We start with a nanobody, 117 residues long, modelled against a largely helical face of a TIGR02444 family protein from Aliivibrio.

Here is the target: MLPSSNIPLNEHQLASITQEAFWCFSLSHYKKDGVKQAALALQDTYFGNVNLALLLIWLNSLNLSFSVSDLPLLEAALHKSDTLLHSYRKLRKQIKSTQDQTLYQEALRFELQIEKQQQSDLITALIRIPLVIKTDNNQISLLTHYCRSLQADALLPALESNQHNNTE

And here is the starting design: QWQLVESGGGLVQAGGSLRLSCTASGFTFGDFEMGWYRQTAGNEREWVAFITSGGLTPYADSVKGRFTISRDNAKNTVYLQMNSLKPEDTAVYYCAAELGLFSPESWGQGTPVTVSS

Every structure and outcome here is a prediction, with no affinity measurement behind it. Numbering runs sequentially along each chain, without an antibody scheme.

All three binder loops reach the target. In CDR1, Glu33 pairs with target Lys116, while CDR2 lies across target Glu20, Cys24 and Leu27. In CDR3, Glu98 and Glu105 pair with target Lys31, and Leu99, Leu101 and Phe102 supply hydrophobic packing. This design is our current lead, and every mutation is made in the binder.

The first mutant, p.Gly54Tyr in CDR2, is predicted to be tolerated, ranking about level with the lead. Glycine only grazes target Glu20, whereas tyrosine lies against Glu20, Trp23 and Lys116 and hydrogen-bonds to Gln19. Binder Glu33, however, loses its hydrogen bond to Trp23, which may offset the gain. We keep glycine.

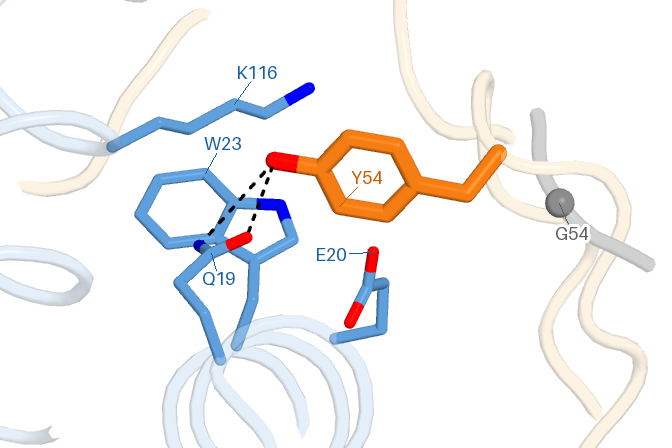
Here is p.Gly54Tyr, with the old residue gray, the new one orange, and target Gln19, Glu20, Trp23 and Lys116 blue. In every panel, a dashed line is a polar contact in that particular model; the text follows the consensus of the predictions, so the two can differ.

With p.Gly100Arg in CDR3, predicted affinity is essentially unchanged. Glycine brushes target Leu112 and Glu115, and the long arginine reaches Trp23 and Leu112. Small contacts appear elsewhere, but binder Leu101 gives up a backbone hydrogen bond to target Glu115. The lead stands.

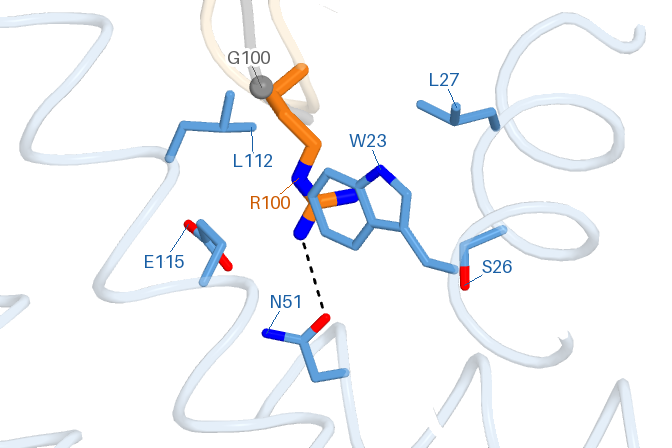
The p.Gly100Arg site is shown with target residues including Trp23, Leu112 and Glu115.

In CDR1, p.Glu33Ile is predicted to be severely damaging. Besides its salt bridge to target Lys116, the glutamate hydrogen-bonds to Trp23 and rests against Trp23 and Leu27. Isoleucine can make neither polar bond, a likely cause, although the mutant cannot be placed reliably on the target.

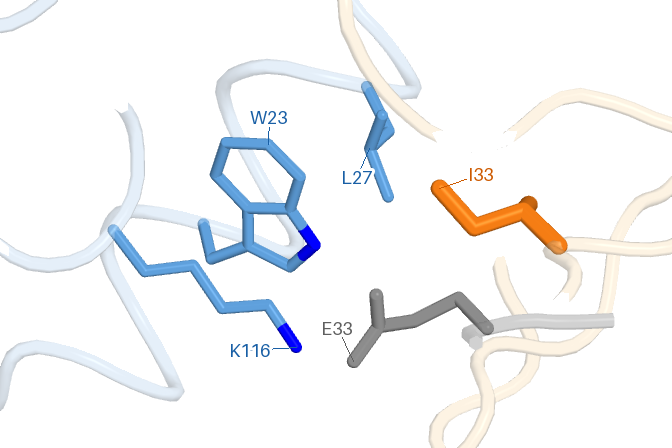
Target Trp23, Leu27 and Lys116 surround p.Glu33Ile.

Next, p.Phe50Tyr in CDR2 ranks about the same as the current lead. The ring keeps target Leu27 and adds Cys24, while binder Trp47 and Pro58 lose packing and Glu105 loses its salt bridge. It looks like an even trade, and phenylalanine stays.

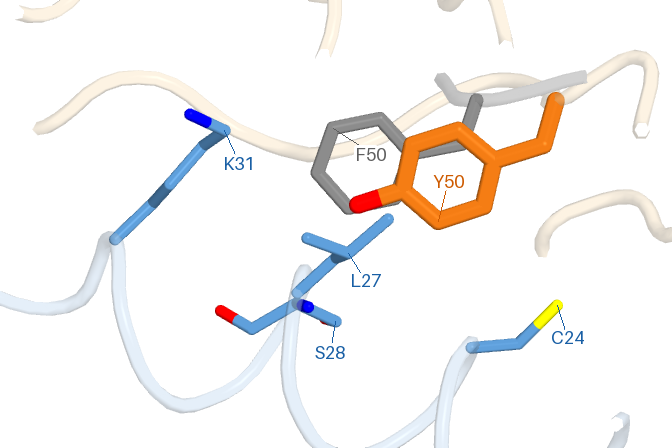
We see p.Phe50Tyr beside target Cys24, Leu27, Ser28 and Lys31.

Enlarging a CDR1 ring with p.Phe32Trp leaves predicted affinity about where it was. Phenylalanine leans on target Arg109, while tryptophan only skims Arg109 and Gln105, so its extra surface seems to go unused in this model. The lead is unchanged.

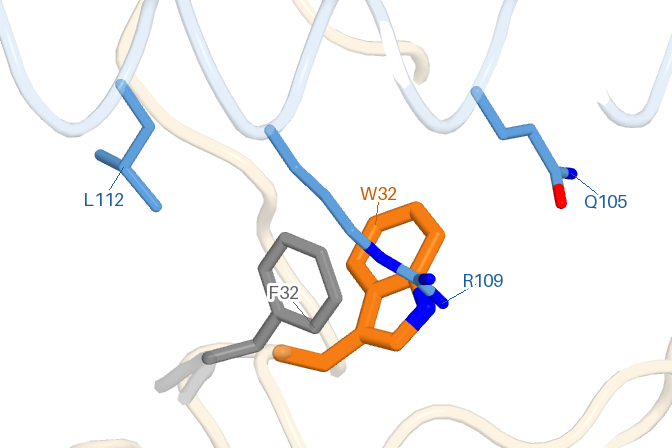
This is p.Phe32Trp with target Gln105, Arg109 and Leu112.

With p.Leu101Thr in CDR3, predicted affinity decreases. Leucine sits against target Trp23 and Tyr30, with backbone hydrogen bonds to Tyr30 and Glu115. The mutant has no dependable pose, so we can only infer that the shorter, more polar threonine covers those aromatic rings less well.

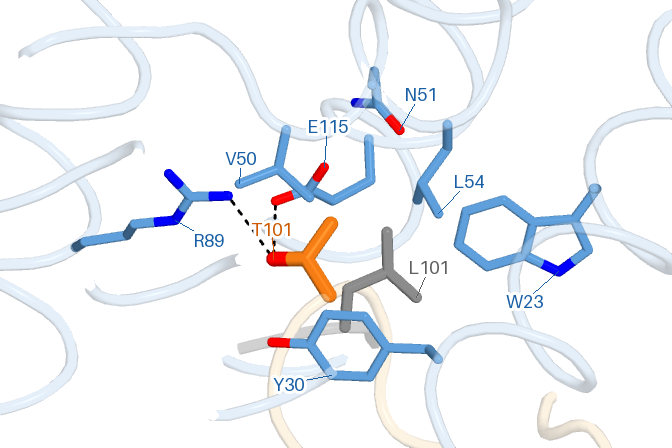
Around p.Leu101Thr, the target residues drawn include Trp23, Tyr30 and Glu115.

The CDR2 mutant p.Thr52Asn ranks lower than the current lead. Threonine hydrogen-bonds to target Glu20 and touches Cys24. Asparagine can also donate a hydrogen bond, but it has a different reach and no methyl group. Shape may be the problem, though the mutant's placement is too uncertain to tell.

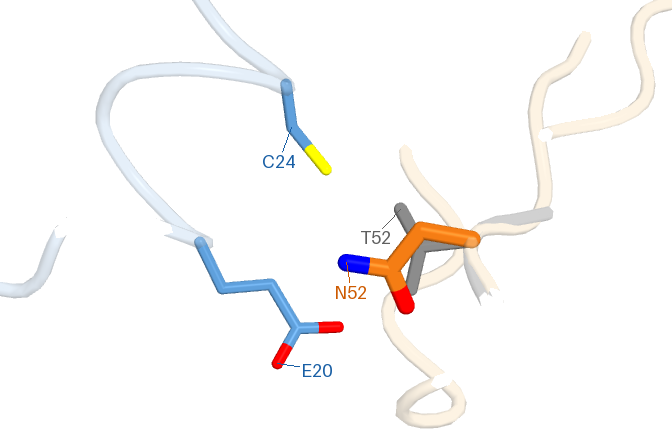
The p.Thr52Asn mutant is laid onto the lead's pose, near target Glu20 and Cys24.

Reversing a CDR1 charge with p.Glu33Lys is predicted to be damaging. The carboxylate that engages target Trp23 and Lys116 becomes an amine, which Lys116 would presumably repel. No trustworthy arrangement emerges to confirm that.

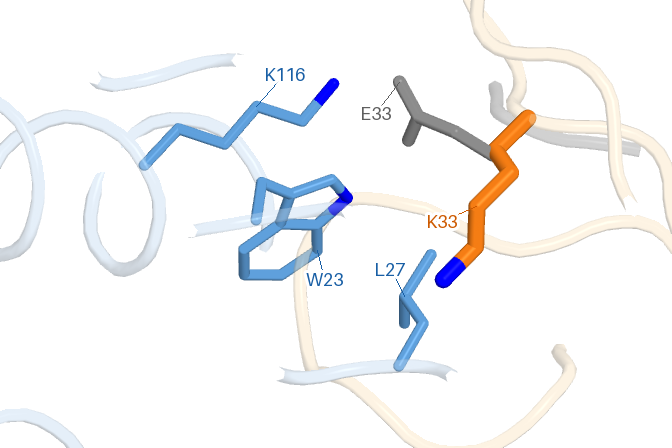
Overlaid on the lead's pose, p.Glu33Lys appears with target Trp23, Leu27 and Lys116.

At the same position, p.Glu33Asp is predicted to be advantageous. Aspartate keeps both the hydrogen bond to target Trp23 and the salt bridge to Lys116, though it packs less. Elsewhere, binder Leu101 picks up target Ser26 and binder Glu105 loses its salt bridge. Perhaps the shorter acid makes the same bonds with less flexibility to give up. This mutant becomes the current lead.

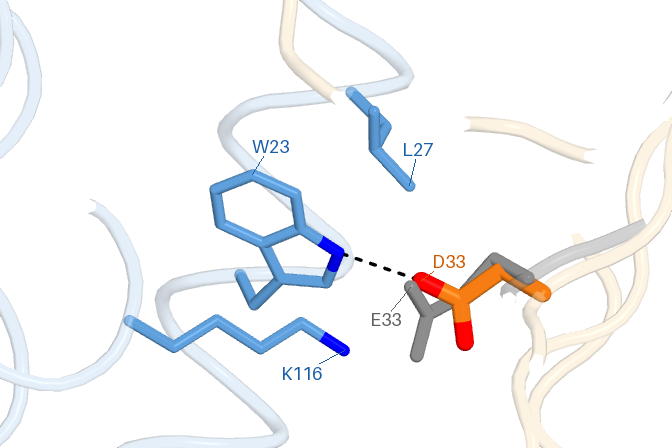
Here p.Glu33Asp is drawn with target Trp23, Leu27 and Lys116.

On that background, p.Glu98Tyr in CDR3 ranks far lower. Glutamate forms a salt bridge with target Lys31, which a bulky neutral ring cannot replace. That loss is a plausible cause, but the model settles on no reliable pose.

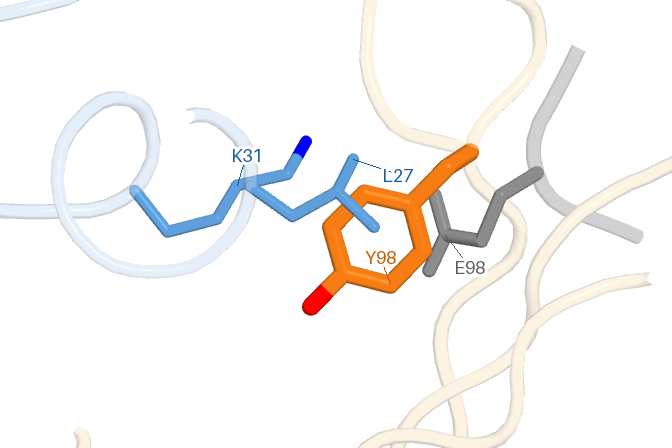
Target Leu27 and Lys31 are shown beside p.Glu98Tyr.

Now p.Phe32Trp comes up again, this time next to Asp33, and predicted affinity increases. Tryptophan keeps phenylalanine's contact with target Arg109 and extends to Leu112. CDR3 also rearranges: Leu101 trades target Trp23 and Ser26 for Leu40, and Phe102 trades Leu40 for Arg92 and Leu108. The same mutation is neutral beside Glu33, so its value appears to depend on its neighbour. The current lead is now p.Phe32Trp/p.Glu33Asp.

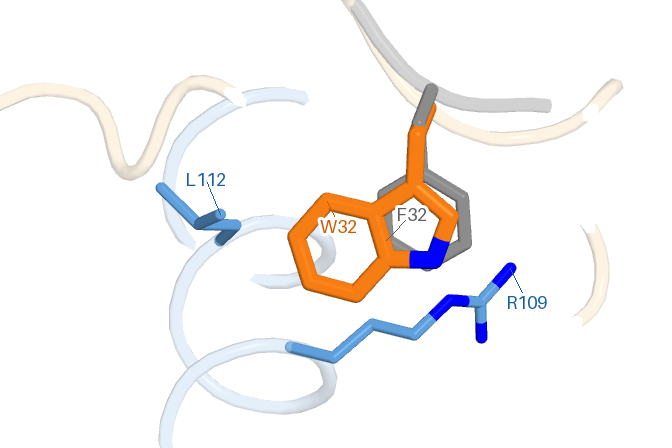
This view shows p.Phe32Trp with target Arg109 and Leu112.

Trimming CDR3 with p.Leu101Ala sharply decreases predicted affinity. In this lead, leucine nestles among target Tyr30, Lys36 and Leu40, whereas alanine scarcely reaches Tyr30. Binder Phe102 also shifts from target Arg92 and Leu108 to Tyr30, suggesting that leucine both fills space and positions its neighbour.

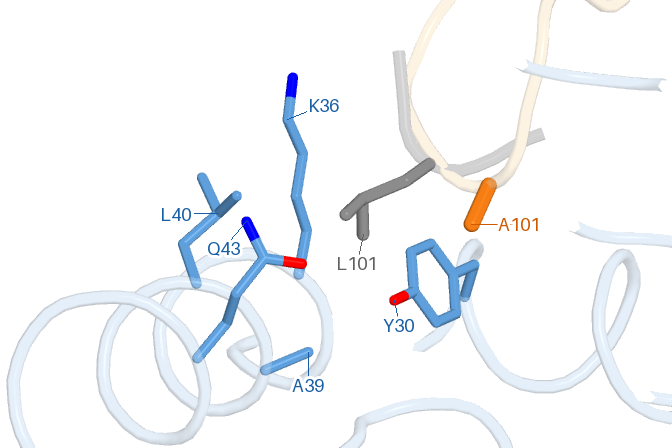
We see p.Leu101Ala among target Tyr30, Lys36, Ala39, Leu40 and Gln43.

Back in CDR2, p.Phe50Asn is predicted to be tolerated, with no real change in rank. The ring by now spans target Cys24, Leu27, Ser28 and Lys31, and asparagine replaces that packing with a hydrogen bond to Lys31. Binder Leu99 gains target Leu108, while binder Tyr37 and Gly54 lose hydrogen bonds. The contacts do not readily explain why this costs so little. We keep phenylalanine.

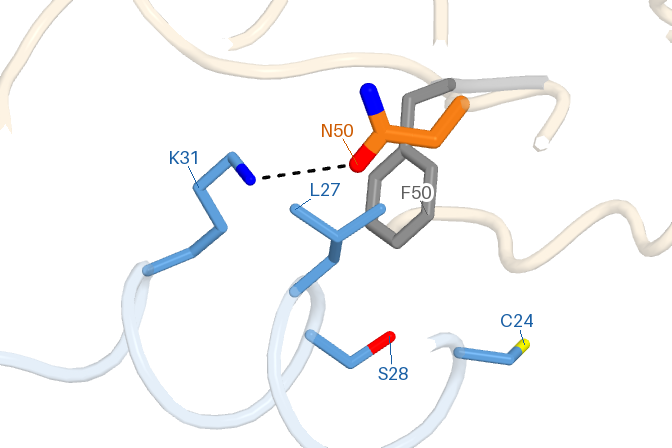
Target Cys24, Leu27, Ser28 and Lys31 frame p.Phe50Asn.

The CDR1 mutation p.Asp33Phe is predicted to be highly damaging. Aspartate bonds to target Trp23 and Lys116 and touches Leu27, and the mutant finds no convincing placement. As with isoleucine, a hydrophobic side chain seems a poor substitute for the acid.

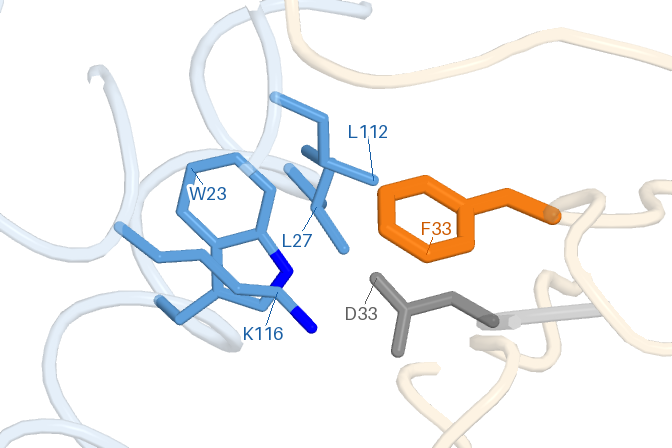
This is p.Asp33Phe with target Trp23, Leu27, Leu112 and Lys116.

Putting a charge into CDR3 with p.Leu101Asp gives a mutant that ranks far lower. Leucine's packing against target Tyr30, Lys36 and Leu40 shrinks to a glancing contact with Tyr30. Binder Phe102 picks up target Trp23, Ser26 and Leu27, while binder Asp33 and Phe50 lose some packing. Since alanine and threonine also fare poorly, lost hydrophobic bulk is a likelier explanation than charge alone.

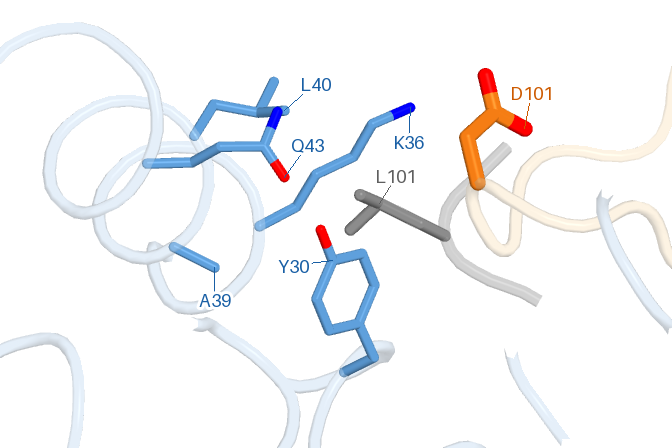
Here p.Leu101Asp appears with target Tyr30, Lys36, Ala39, Leu40 and Gln43.

With p.Pro58Ser in CDR2, the design ranks higher. Proline rests on target Cys24, whereas serine offers its hydroxyl to Ser28. That new hydrogen bond may account for the gain, even though binder Thr52 loses its own to target Glu20. We carry serine forward.

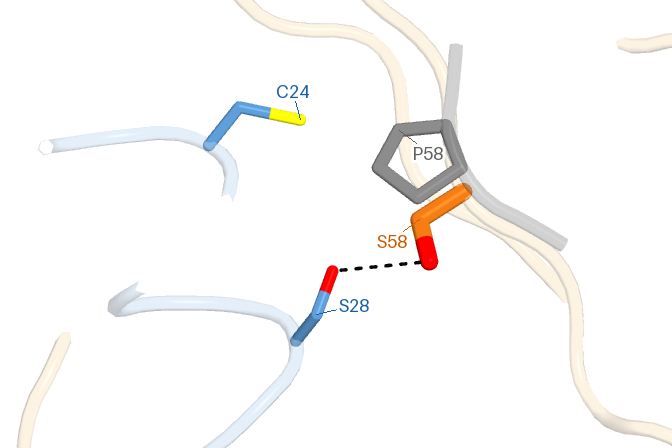
The p.Pro58Ser site is drawn with target Cys24 and Ser28.

The best design of the series is therefore p.Phe32Trp/p.Glu33Asp/p.Pro58Ser, which ranks far higher than the start and has a confidently predicted interface.

Its sequence is: QWQLVESGGGLVQAGGSLRLSCTASGFTFGDWDMGWYRQTAGNEREWVAFITSGGLTSYADSVKGRFTISRDNAKNTVYLQMNSLKPEDTAVYYCAAELGLFSPESWGQGTPVTVSS

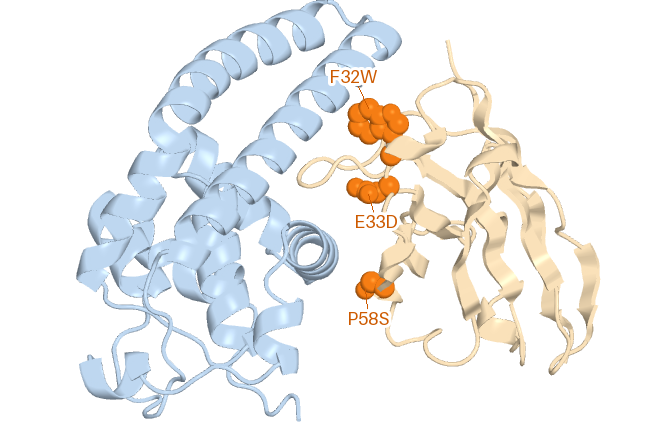
The whole final complex has the target in pale blue, the binder in pale orange, and the side chains of Trp32, Asp33 and Ser58 as orange spheres.

So what does this target want from a binder? The predictions favor acids facing two of its lysines: binder position 33, preferably aspartate, for target Lys116 and Trp23, and binder Glu98 for target Lys31. They favor leucine's hydrophobic bulk at 101, against target Tyr30, Lys36 and Leu40, with binder Phe102 packing alongside. With Asp33 in place, they prefer tryptophan at 32 against target Arg109, and then serine at 58 for target Ser28. Threonine is preferred to asparagine at 52, while positions 50, 54 and 100 accept the replacements tried without benefit, even when contacts are added. The changes to avoid, by these predictions, are a hydrophobic or positive side chain at 33, a neutral ring at 98, and a small or polar residue at 101.